The surface that the binder covers on its target, crystallin gamma S, is built from strands and the loops between them. It mixes greasy side chains with charged ones, and it exposes stretches of backbone that can form hydrogen bonds. The protein is best known as a structural component of the eye lens. All structures and binding outcomes described here are computed from models, and none has been tested by experiment.

Target sequence: ISVTPYCSGAHYQHRIQIFEKGDFGGQMYESTEDCPSVMDEFHIREIHACKVLEGAWVFYEHPNFRGRQYLLEKGEYRKPVDWGAVSPTVQSFRCIVE

Starting binder sequence: SDRRIFRIIGVLFEGMFRELAEAFKKGDKEKARELMKDYLEENKRVFTRFYKKNGPVLIKVFKYELKKIIDEEDRDLVDEMVQIFQEFLRQQ

Predicted starting complex, target first:
Amino acid sequence: ISVTPYCSGAHYQHRIQIFEKGDFGGQMYESTEDCPSVMDEFHIREIHACKVLEGAWVFYEHPNFRGRQYLLEKGEYRKPVDWGAVSPTVQSFRCIVE
Amino acid sequence: SDRRIFRIIGVLFEGMFRELAEAFKKGDKEKARELMKDYLEENKRVFTRFYKKNGPVLIKVFKYELKKIIDEEDRDLVDEMVQIFQEFLRQQ
């Protein structure tokens, strides 16, 4: 087994896990960078739960960081109402960099 | 940190100020007021949650950004729009 040095030294300043179903069910995807199109990257239109592991993030209802938005800080969100949404539609998201 | 708070505010308002700047370029002040009211209503949950933690900073940054895009002779408009924003937040 080989370990590359660049992987062992990395600290993710921004890390989020998104889930297709509520209560962290269904398929999970992880990202450490901006996602201008959730459909293009993950082939889904909705996020029903998520875990913000590092940093702060913004969810957007439309691609390219447009439309209604929601701020997510570190923590667990079992359903859309936990981040303030009435709809699970999320088509882009990005991290808030310092 | 204060820098993180400023970054969050910048991101949350980015879309609104882009549209306001375009309305002001065209001299359409009524459209600008309408755009702001619609944006605040569409995003009221995020602004309300953020305001409870960071109220004074939010108002300060909002006013500062408005002054960048509104001409000096129209400073009454800056005060009016800040007042609209403050009333919106107070009502939530």

On the target, Tyr70, Leu71 and Ile96 offer nonpolar surface. Arg66, Arg68 and Arg94 bring positive charge, while Glu73 and Glu98 bring negative charge. The binder is a 92-residue bundle of helices. In the starting model, its Ile8, Val46 and Phe50 lie against the greasy part of the patch, and its Glu14 forms a salt bridge with target Arg94. Binder Leu12, Tyr39 and Asn43 all hydrogen-bond to target Gln69. Each mutant below is compared with the best design so far, which at first is this starting binder.

## Mutant 1: V46A

Val46 sits on helix 3 of the binder. Predicted affinity for the V46A variant goes down. The valine rests against target Tyr70 and Leu71, whereas the alanine reaches only Tyr70. Binder Arg45 also loses its hydrogen bond to the backbone of Gly84, although a few new contacts form nearby. The smaller side chain probably covers too little of the greasy surface. The starting binder remains the best design so far.

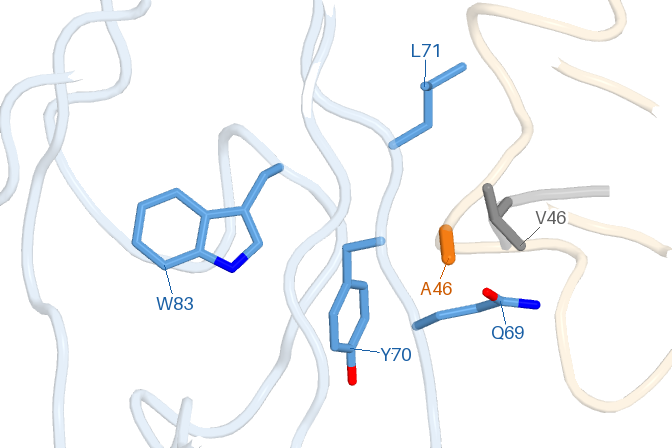
Close-up of V46A, with the old side chain in gray, the new one in orange, and target residues Gln69, Tyr70, Leu71 and Trp83 in blue. Each close-up shows one of several predicted models, with close polar atoms joined by dashes; a bond that most other predictions lack is treated as absent in the text.

## Mutant 2: L12F

Leu12 lies on helix 1. L12F probably impairs binding, and by a large margin. The leucine sits against target Gln69, and its backbone hydrogen-bonds to the same residue. With phenylalanine, the model no longer places the binder reliably, so there are no new contacts to interpret. The bulk of the aromatic ring may be more than this position can take. The mutation is not kept.

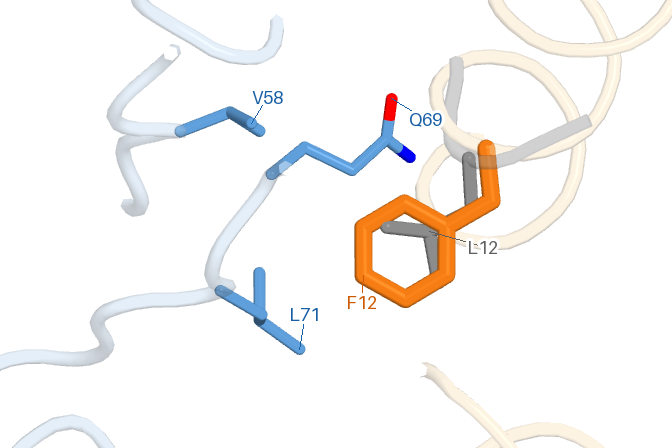
Close-up of L12F, with target residues Val58, Gln69 and Leu71.

## Mutant 3: R7V

Arg7 is near the start of helix 1. With R7V in place, the binder plausibly binds the target about as well as before. The arginine lies against target Glu98 without a recorded salt bridge, and the valine touches the same residue. Since no charge pairing is seen in the model, losing the positive charge may cost little here. The best design so far keeps Arg7.

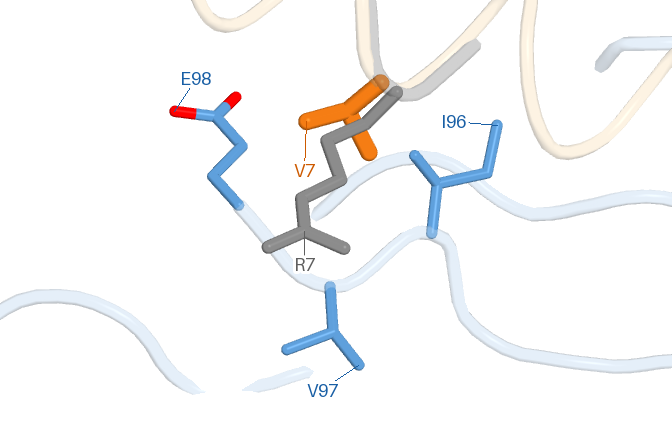
Close-up of R7V, with target residues Ile96, Val97 and Glu98.

## Mutant 4: R18E

Arg18, also on helix 1, points its positive charge toward a target residue of the same charge, Arg66. The thing to know about R18E is that it is predicted to leave the interaction with the target about as it was. Glutamate replaces the like-charged neighbors with a salt bridge to Arg66. That looks favorable on paper, but a salt bridge at an exposed surface may add little, because both charges give up water to form it. Arg18 stays.

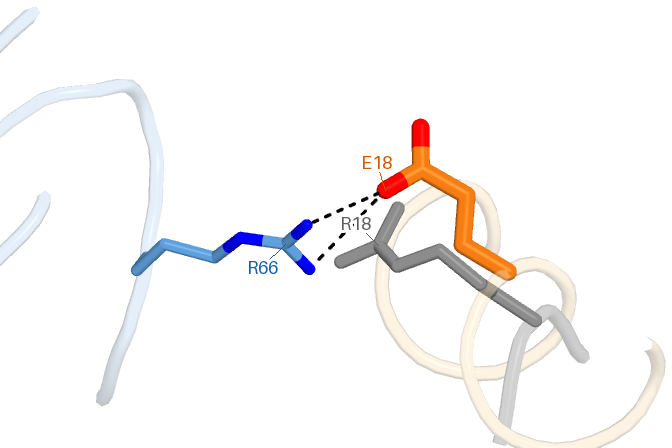
Close-up of R18E, with target residue Arg66.

## Mutant 5: L12I

This mutation returns to Leu12 on helix 1. Status of L12I: predicted affinity diminished versus the best design so far. Isoleucine keeps the backbone hydrogen bond to target Gln69 but loses the side-chain contact with it. The two residues match in size and greasiness, so the likelier cause is shape, as isoleucine branches right beside the backbone. Leucine is retained.

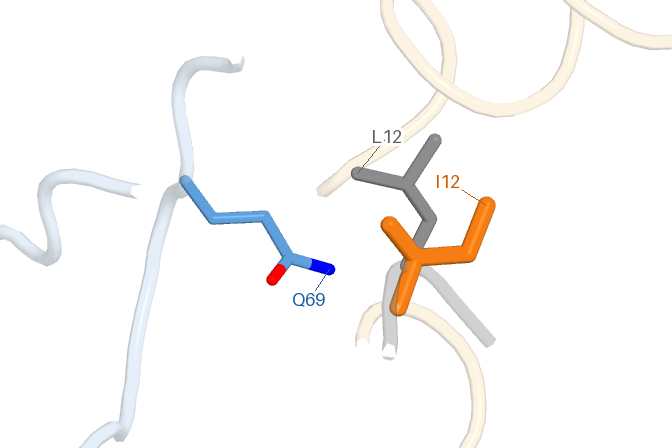
Close-up of L12I, with target residue Gln69.

## Mutant 6: E42R

Glu42 is on helix 2, where it lies against target Arg68 and its backbone hydrogen-bonds to that residue. The binder is changed by E42R, and what follows for binding is a predicted impairment. The new arginine meets Arg68 with like charge, which probably works against it. It does gain a hydrogen bond to the backbone of Gln69 and contact with Tyr70. The whole pose shifts, however, and Asn43 loses its own hydrogen bond to the Gln69 backbone. Glu42 stays.

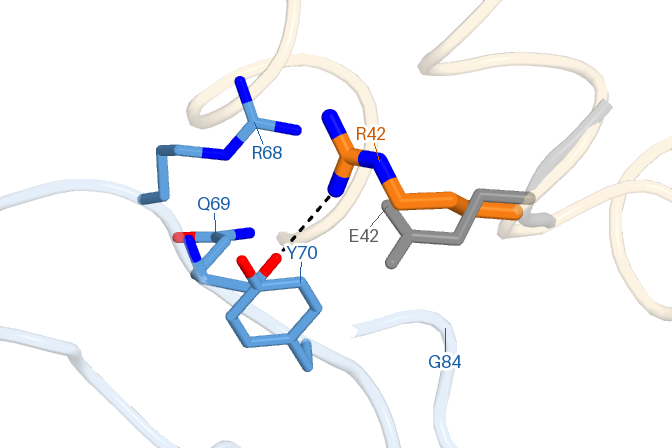
Close-up of E42R, the old binder laid onto the new pose, with target residues Arg68, Gln69, Tyr70 and Gly84.

## Mutant 7: R7H

The next mutation puts histidine at position 7 of helix 1. Predicted affinity for the R7H variant goes down. On contacts alone this is surprising. Arginine touches only target Glu98, while histidine touches Ile96, Val97 and Glu98 and adds a hydrogen bond to the backbone of Val97. The contacts do not explain the result, and they show that a longer list need not mean a better predicted binder. Arg7 is kept.

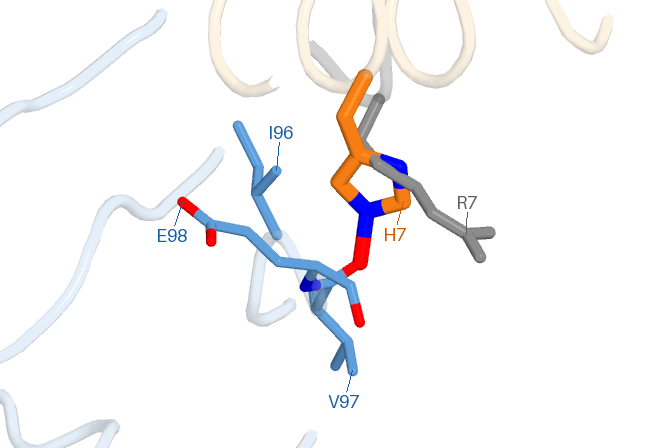
Close-up of R7H, with target residues Ile96, Val97 and Glu98.

## Mutant 8: L12M

Here methionine takes the place of Leu12 on helix 1. L12M probably makes little or no difference to binding. The backbone hydrogen bond to target Gln69 survives, while the side-chain contact with that residue drops out. Methionine is greasy, flexible and unbranched, which may let it fit where a stiffer side chain would not. With no predicted gain, the best design so far keeps leucine.

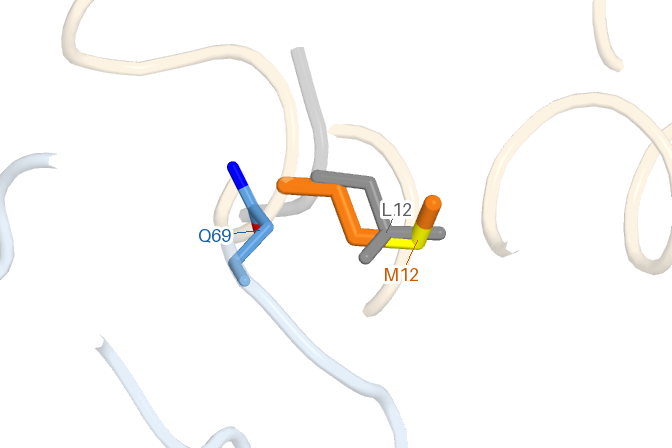
Close-up of L12M, with target residue Gln69.

## Mutant 9: L12P

Proline now replaces Leu12, in the body of helix 1. With L12P in place, the binder plausibly binds the target far worse. The model gives no dependable placement, so both the backbone hydrogen bond to target Gln69 and the contact with its side chain can no longer be counted on. Proline has no backbone N–H to donate and tends to break or kink a helix, which is the probable cause. Leu12 remains.

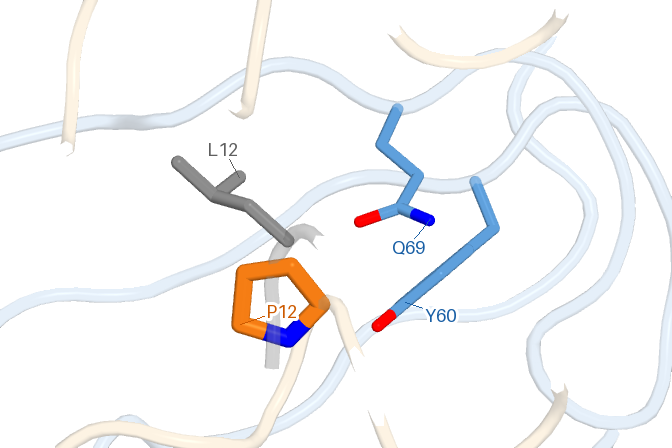
Close-up of L12P, with target residues Tyr60 and Gln69.

## Mutant 10: I69V

Ile69 is on helix 4 and has no steady contact with the target. The thing to know about I69V is that it is predicted to strengthen the interaction with the target. Valine makes no steady contact either, and the one recorded change is a loss, that of the hydrogen bond from binder Arg45 to the backbone of Gly84. The contacts therefore leave the gain unexplained. I69V is carried forward, and the best design so far is now the starting binder with this mutation.

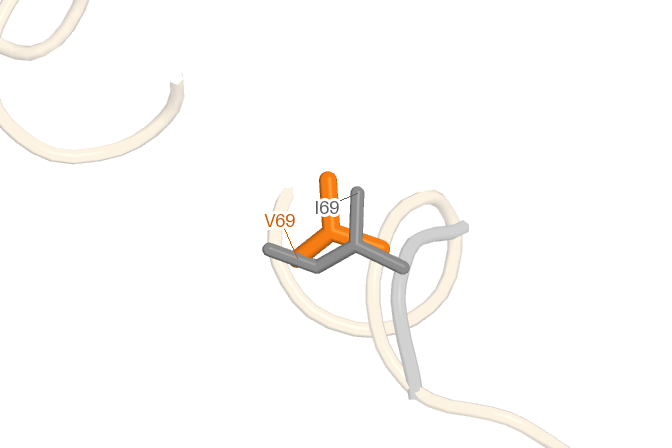
Close-up of I69V, the old binder laid onto the new pose, with no target residue close enough to be drawn.

## Mutant 11: V11Q

Val11 is on helix 1, in light contact with target Val58, Tyr60, Gln69, Arg94 and Ile96. Status of V11Q: predicted affinity greatly diminished versus the best design so far. With glutamine, the binder no longer settles into a trustworthy pose. A polar side chain is probably a poor match for a spot with this much nonpolar surface around it. Val11 stays.

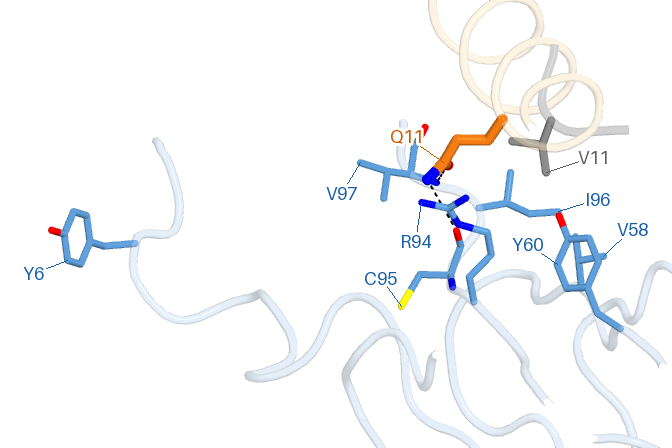
Close-up of V11Q, with target residues Tyr6, Val58, Tyr60, Arg94, Cys95, Ile96 and Val97.

## Mutant 12: K53M

Lys53 is on helix 3 and, in the best design so far, forms a salt bridge with target Glu73. The binder is changed by K53M, and what follows for binding is a predicted impairment. Methionine has no charge to offer Glu73 and finds no steady contact of its own. Val46 also loses touch with Tyr70, while Arg18 gains a hydrogen bond to the backbone of Phe65. The lost charge pairing is a likely contributor. Lys53 is kept.

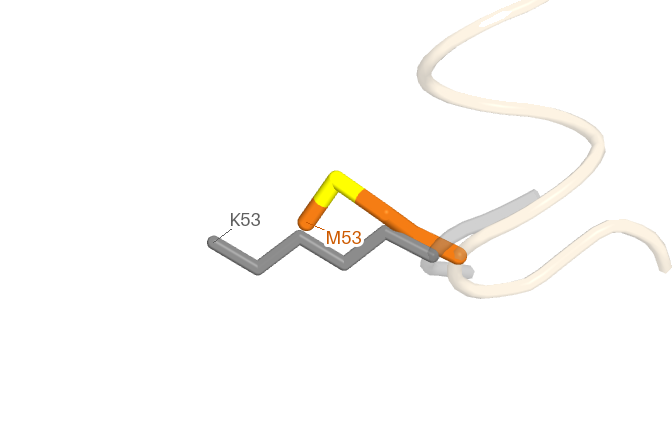
Close-up of K53M, the old binder laid onto the new pose, with no target residue close enough to be drawn.

## Mutant 13: E14N

Glu14, on helix 1, forms a salt bridge with target Arg94. Predicted affinity for the E14N variant goes down sharply. Asparagine is polar but uncharged, so it cannot replace that salt bridge, and the model no longer settles on a clear placement for the binder. Losing the negative charge opposite an arginine is the probable reason. Glu14 stays.

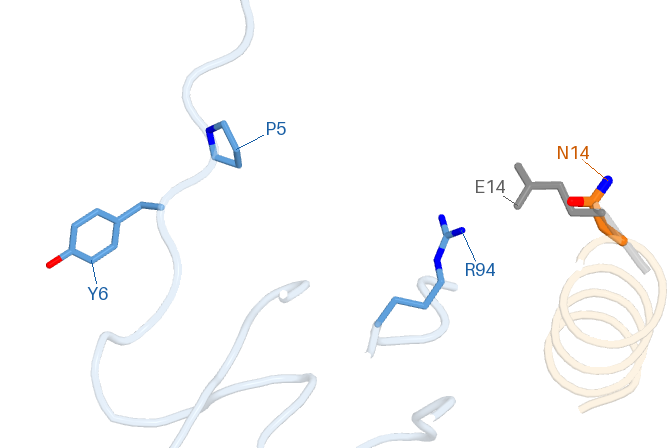
Close-up of E14N, with target residues Pro5, Tyr6 and Arg94.

## Mutant 14: L12F

This mutation was tried earlier on the starting binder and is now made alongside I69V. L12F probably impairs binding, again by a large margin. This time the pose can be read. Phenylalanine keeps the backbone hydrogen bond to target Gln69 and touches Gln69, Tyr70 and Leu71. Yet the binder shifts, and Tyr39 loses its hydrogen bond to Gln69, Glu42 its backbone hydrogen bond to Arg68, and Val46 its contact with Tyr70. The larger ring probably makes its own contacts at its neighbors' expense. Leu12 is retained.

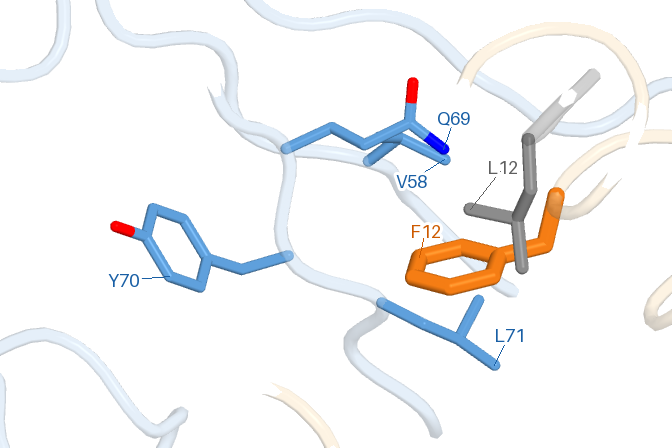
Close-up of L12F, with target residues Val58, Gln69, Tyr70 and Leu71.

## Mutant 15: E42M

Position 42 on helix 2 now receives methionine. With E42M in place, the binder plausibly binds the target far better. Glutamate lies against target Arg68 and hydrogen-bonds to it through its backbone. Methionine gives up that hydrogen bond but covers both Arg68 and Tyr70. As the pose shifts, Arg18 gains a hydrogen bond to the backbone of Phe65, and Glu19 gains a salt bridge with Arg66. Some contacts from Tyr39, Val46 and Phe50 are lost. A long, greasy, uncharged side chain probably suits this mixed surface. The best design so far now carries I69V/E42M.

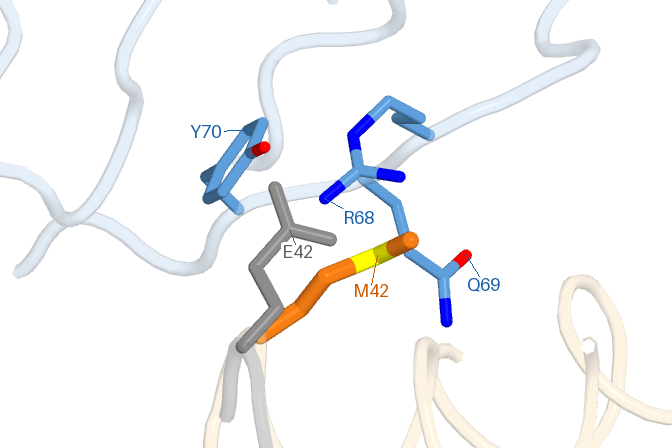
Close-up of E42M, the old binder laid onto the new pose, with target residues Arg68, Gln69 and Tyr70.

## Mutant 16: F17L

Phe17 is on helix 1 and makes no steady contact with the target. The thing to know about F17L is that it is predicted to weaken the interaction with the target greatly. Leucine does not touch the target either, but the pose shifts. Arg18 loses its contacts with Phe65 and Arg66, and Glu19 loses its hydrogen bond to the backbone of Gly67. New contacts, including a salt bridge from Arg4 to Glu73, do not make up for this. The smaller, non-aromatic side chain may alter how the binder itself is packed. Phe17 stays.

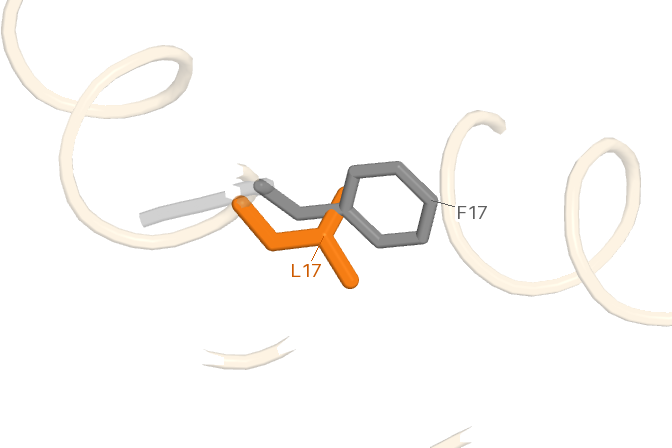
Close-up of F17L, the old binder laid onto the new pose, with no target residue close enough to be drawn.

## Mutant 17: E19D

Glu19, on helix 1, forms a salt bridge with target Arg66 and a hydrogen bond to the backbone of Gly67. Status of E19D: predicted affinity greatly diminished versus the best design so far. Aspartate keeps the salt bridge but loses the hydrogen bond. The pose shifts as well, and Arg18 lets go of Phe65 and Arg66. Aspartate has the same charge on a shorter side chain, so reach is the probable problem. Glu19 is kept.

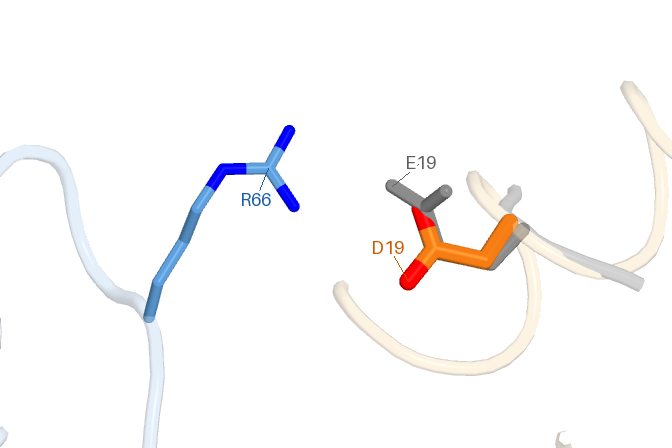
Close-up of E19D, the old binder laid onto the new pose, with target residue Arg66.

## Mutant 18: R7A

In the best design so far, Arg7 on helix 1 touches target Glu98 and also hydrogen-bonds to the backbone of Val97. The binder is changed by R7A, and what follows for binding is a large predicted impairment. Alanine still touches Glu98 but cannot form the side-chain hydrogen bond. Glu19 also loses its salt bridge with Arg66 and its hydrogen bond to Gly67. Alanine is probably too small and too plain to do the arginine's work. Arg7 remains.

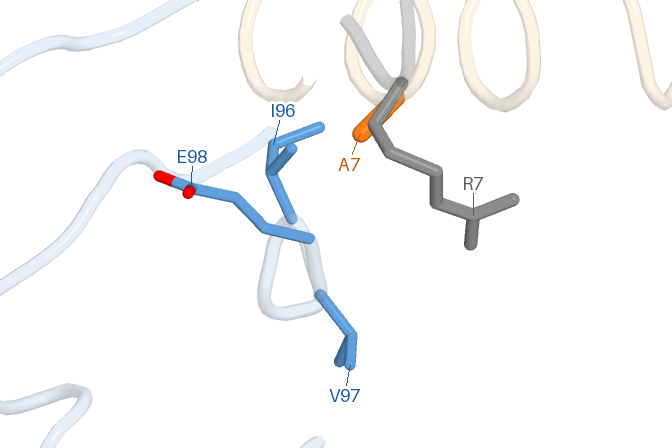
Close-up of R7A, with target residues Ile96, Val97 and Glu98.

## Mutant 19: G15P

Gly15 lies within helix 1 and only grazes target Gln69. Predicted affinity for the G15P variant goes down sharply. Proline grazes Phe65 instead, and the pose shifts. Arg18 loses its contacts with Phe65 and Arg66, and Glu19 loses its salt bridge with Arg66. Proline's tendency to disturb a helix is the likely cause. Gly15 stays.

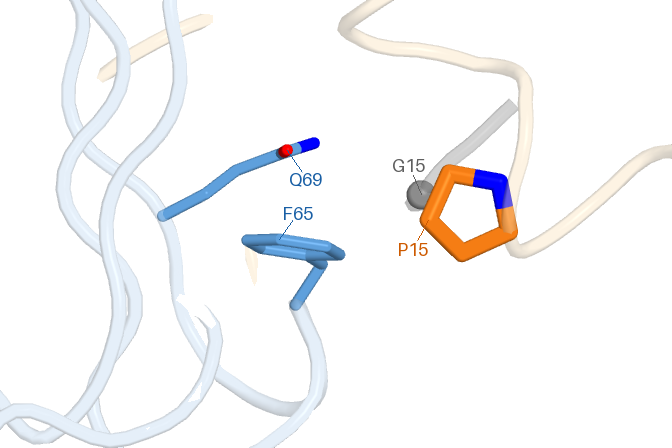
Close-up of G15P, with target residues Phe65 and Gln69.

## The final design

The overall best is the starting binder with I69V/E42M, and its predicted affinity is far better than that of the start.

Final binder sequence: SDRRIFRIIGVLFEGMFRELAEAFKKGDKEKARELMKDYLEMNKRVFTRFYKKNGPVLIKVFKYELKKVIDEEDRDLVDEMVQIFQEFLRQQ

In its model, Arg4 forms a salt bridge with target Glu98, and Arg49 forms one with Glu73. Tyr39 hydrogen-bonds to the backbone of Gly67 and Arg68, and Asn43 to the backbone of Gln69 and Leu71.

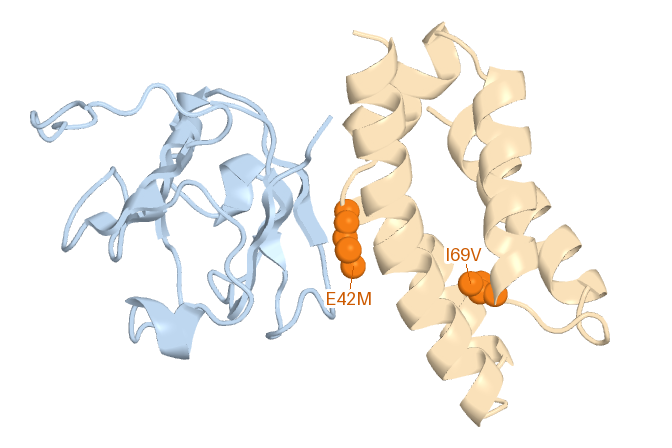
The whole final complex, with the target in pale blue, the binder in pale orange, and the side chains that differ from the start as orange spheres.

## What this target wants from a binder

The predictions favor a binder whose first helix lies closely along the patch. Position 12 needs a greasy, flexible side chain. Leucine and methionine are predicted to be about equal there, isoleucine weaker, and phenylalanine and proline much worse. Position 11 favors valine over polar glutamine, and position 46 favors valine over the smaller alanine.

Beside target Arg68 and Tyr70, position 42 favors methionine, with glutamate well behind and arginine worse still. Near the target's other arginines, the predictions favor glutamate at position 19, where aspartate falls short, and at position 14, where asparagine does. Facing target Glu73, lysine is favored over methionine at position 53, though this was seen only before E42M was added.

Position 7 is less clear. Valine matched arginine in the starting binder, histidine did worse, and alanine did much worse in the later design, so the answer may depend on the surrounding pose. At position 18, arginine and glutamate came out level, again only in the starting binder.

Residues that hardly touch the target count too. The predictions favor Phe17 and Gly15 as they are, and valine at position 69 for reasons the contacts do not show. What they advise against is proline within the first helix, extra bulk at position 12, like charge next to Arg68, and judging a mutation only by how many contacts it gains.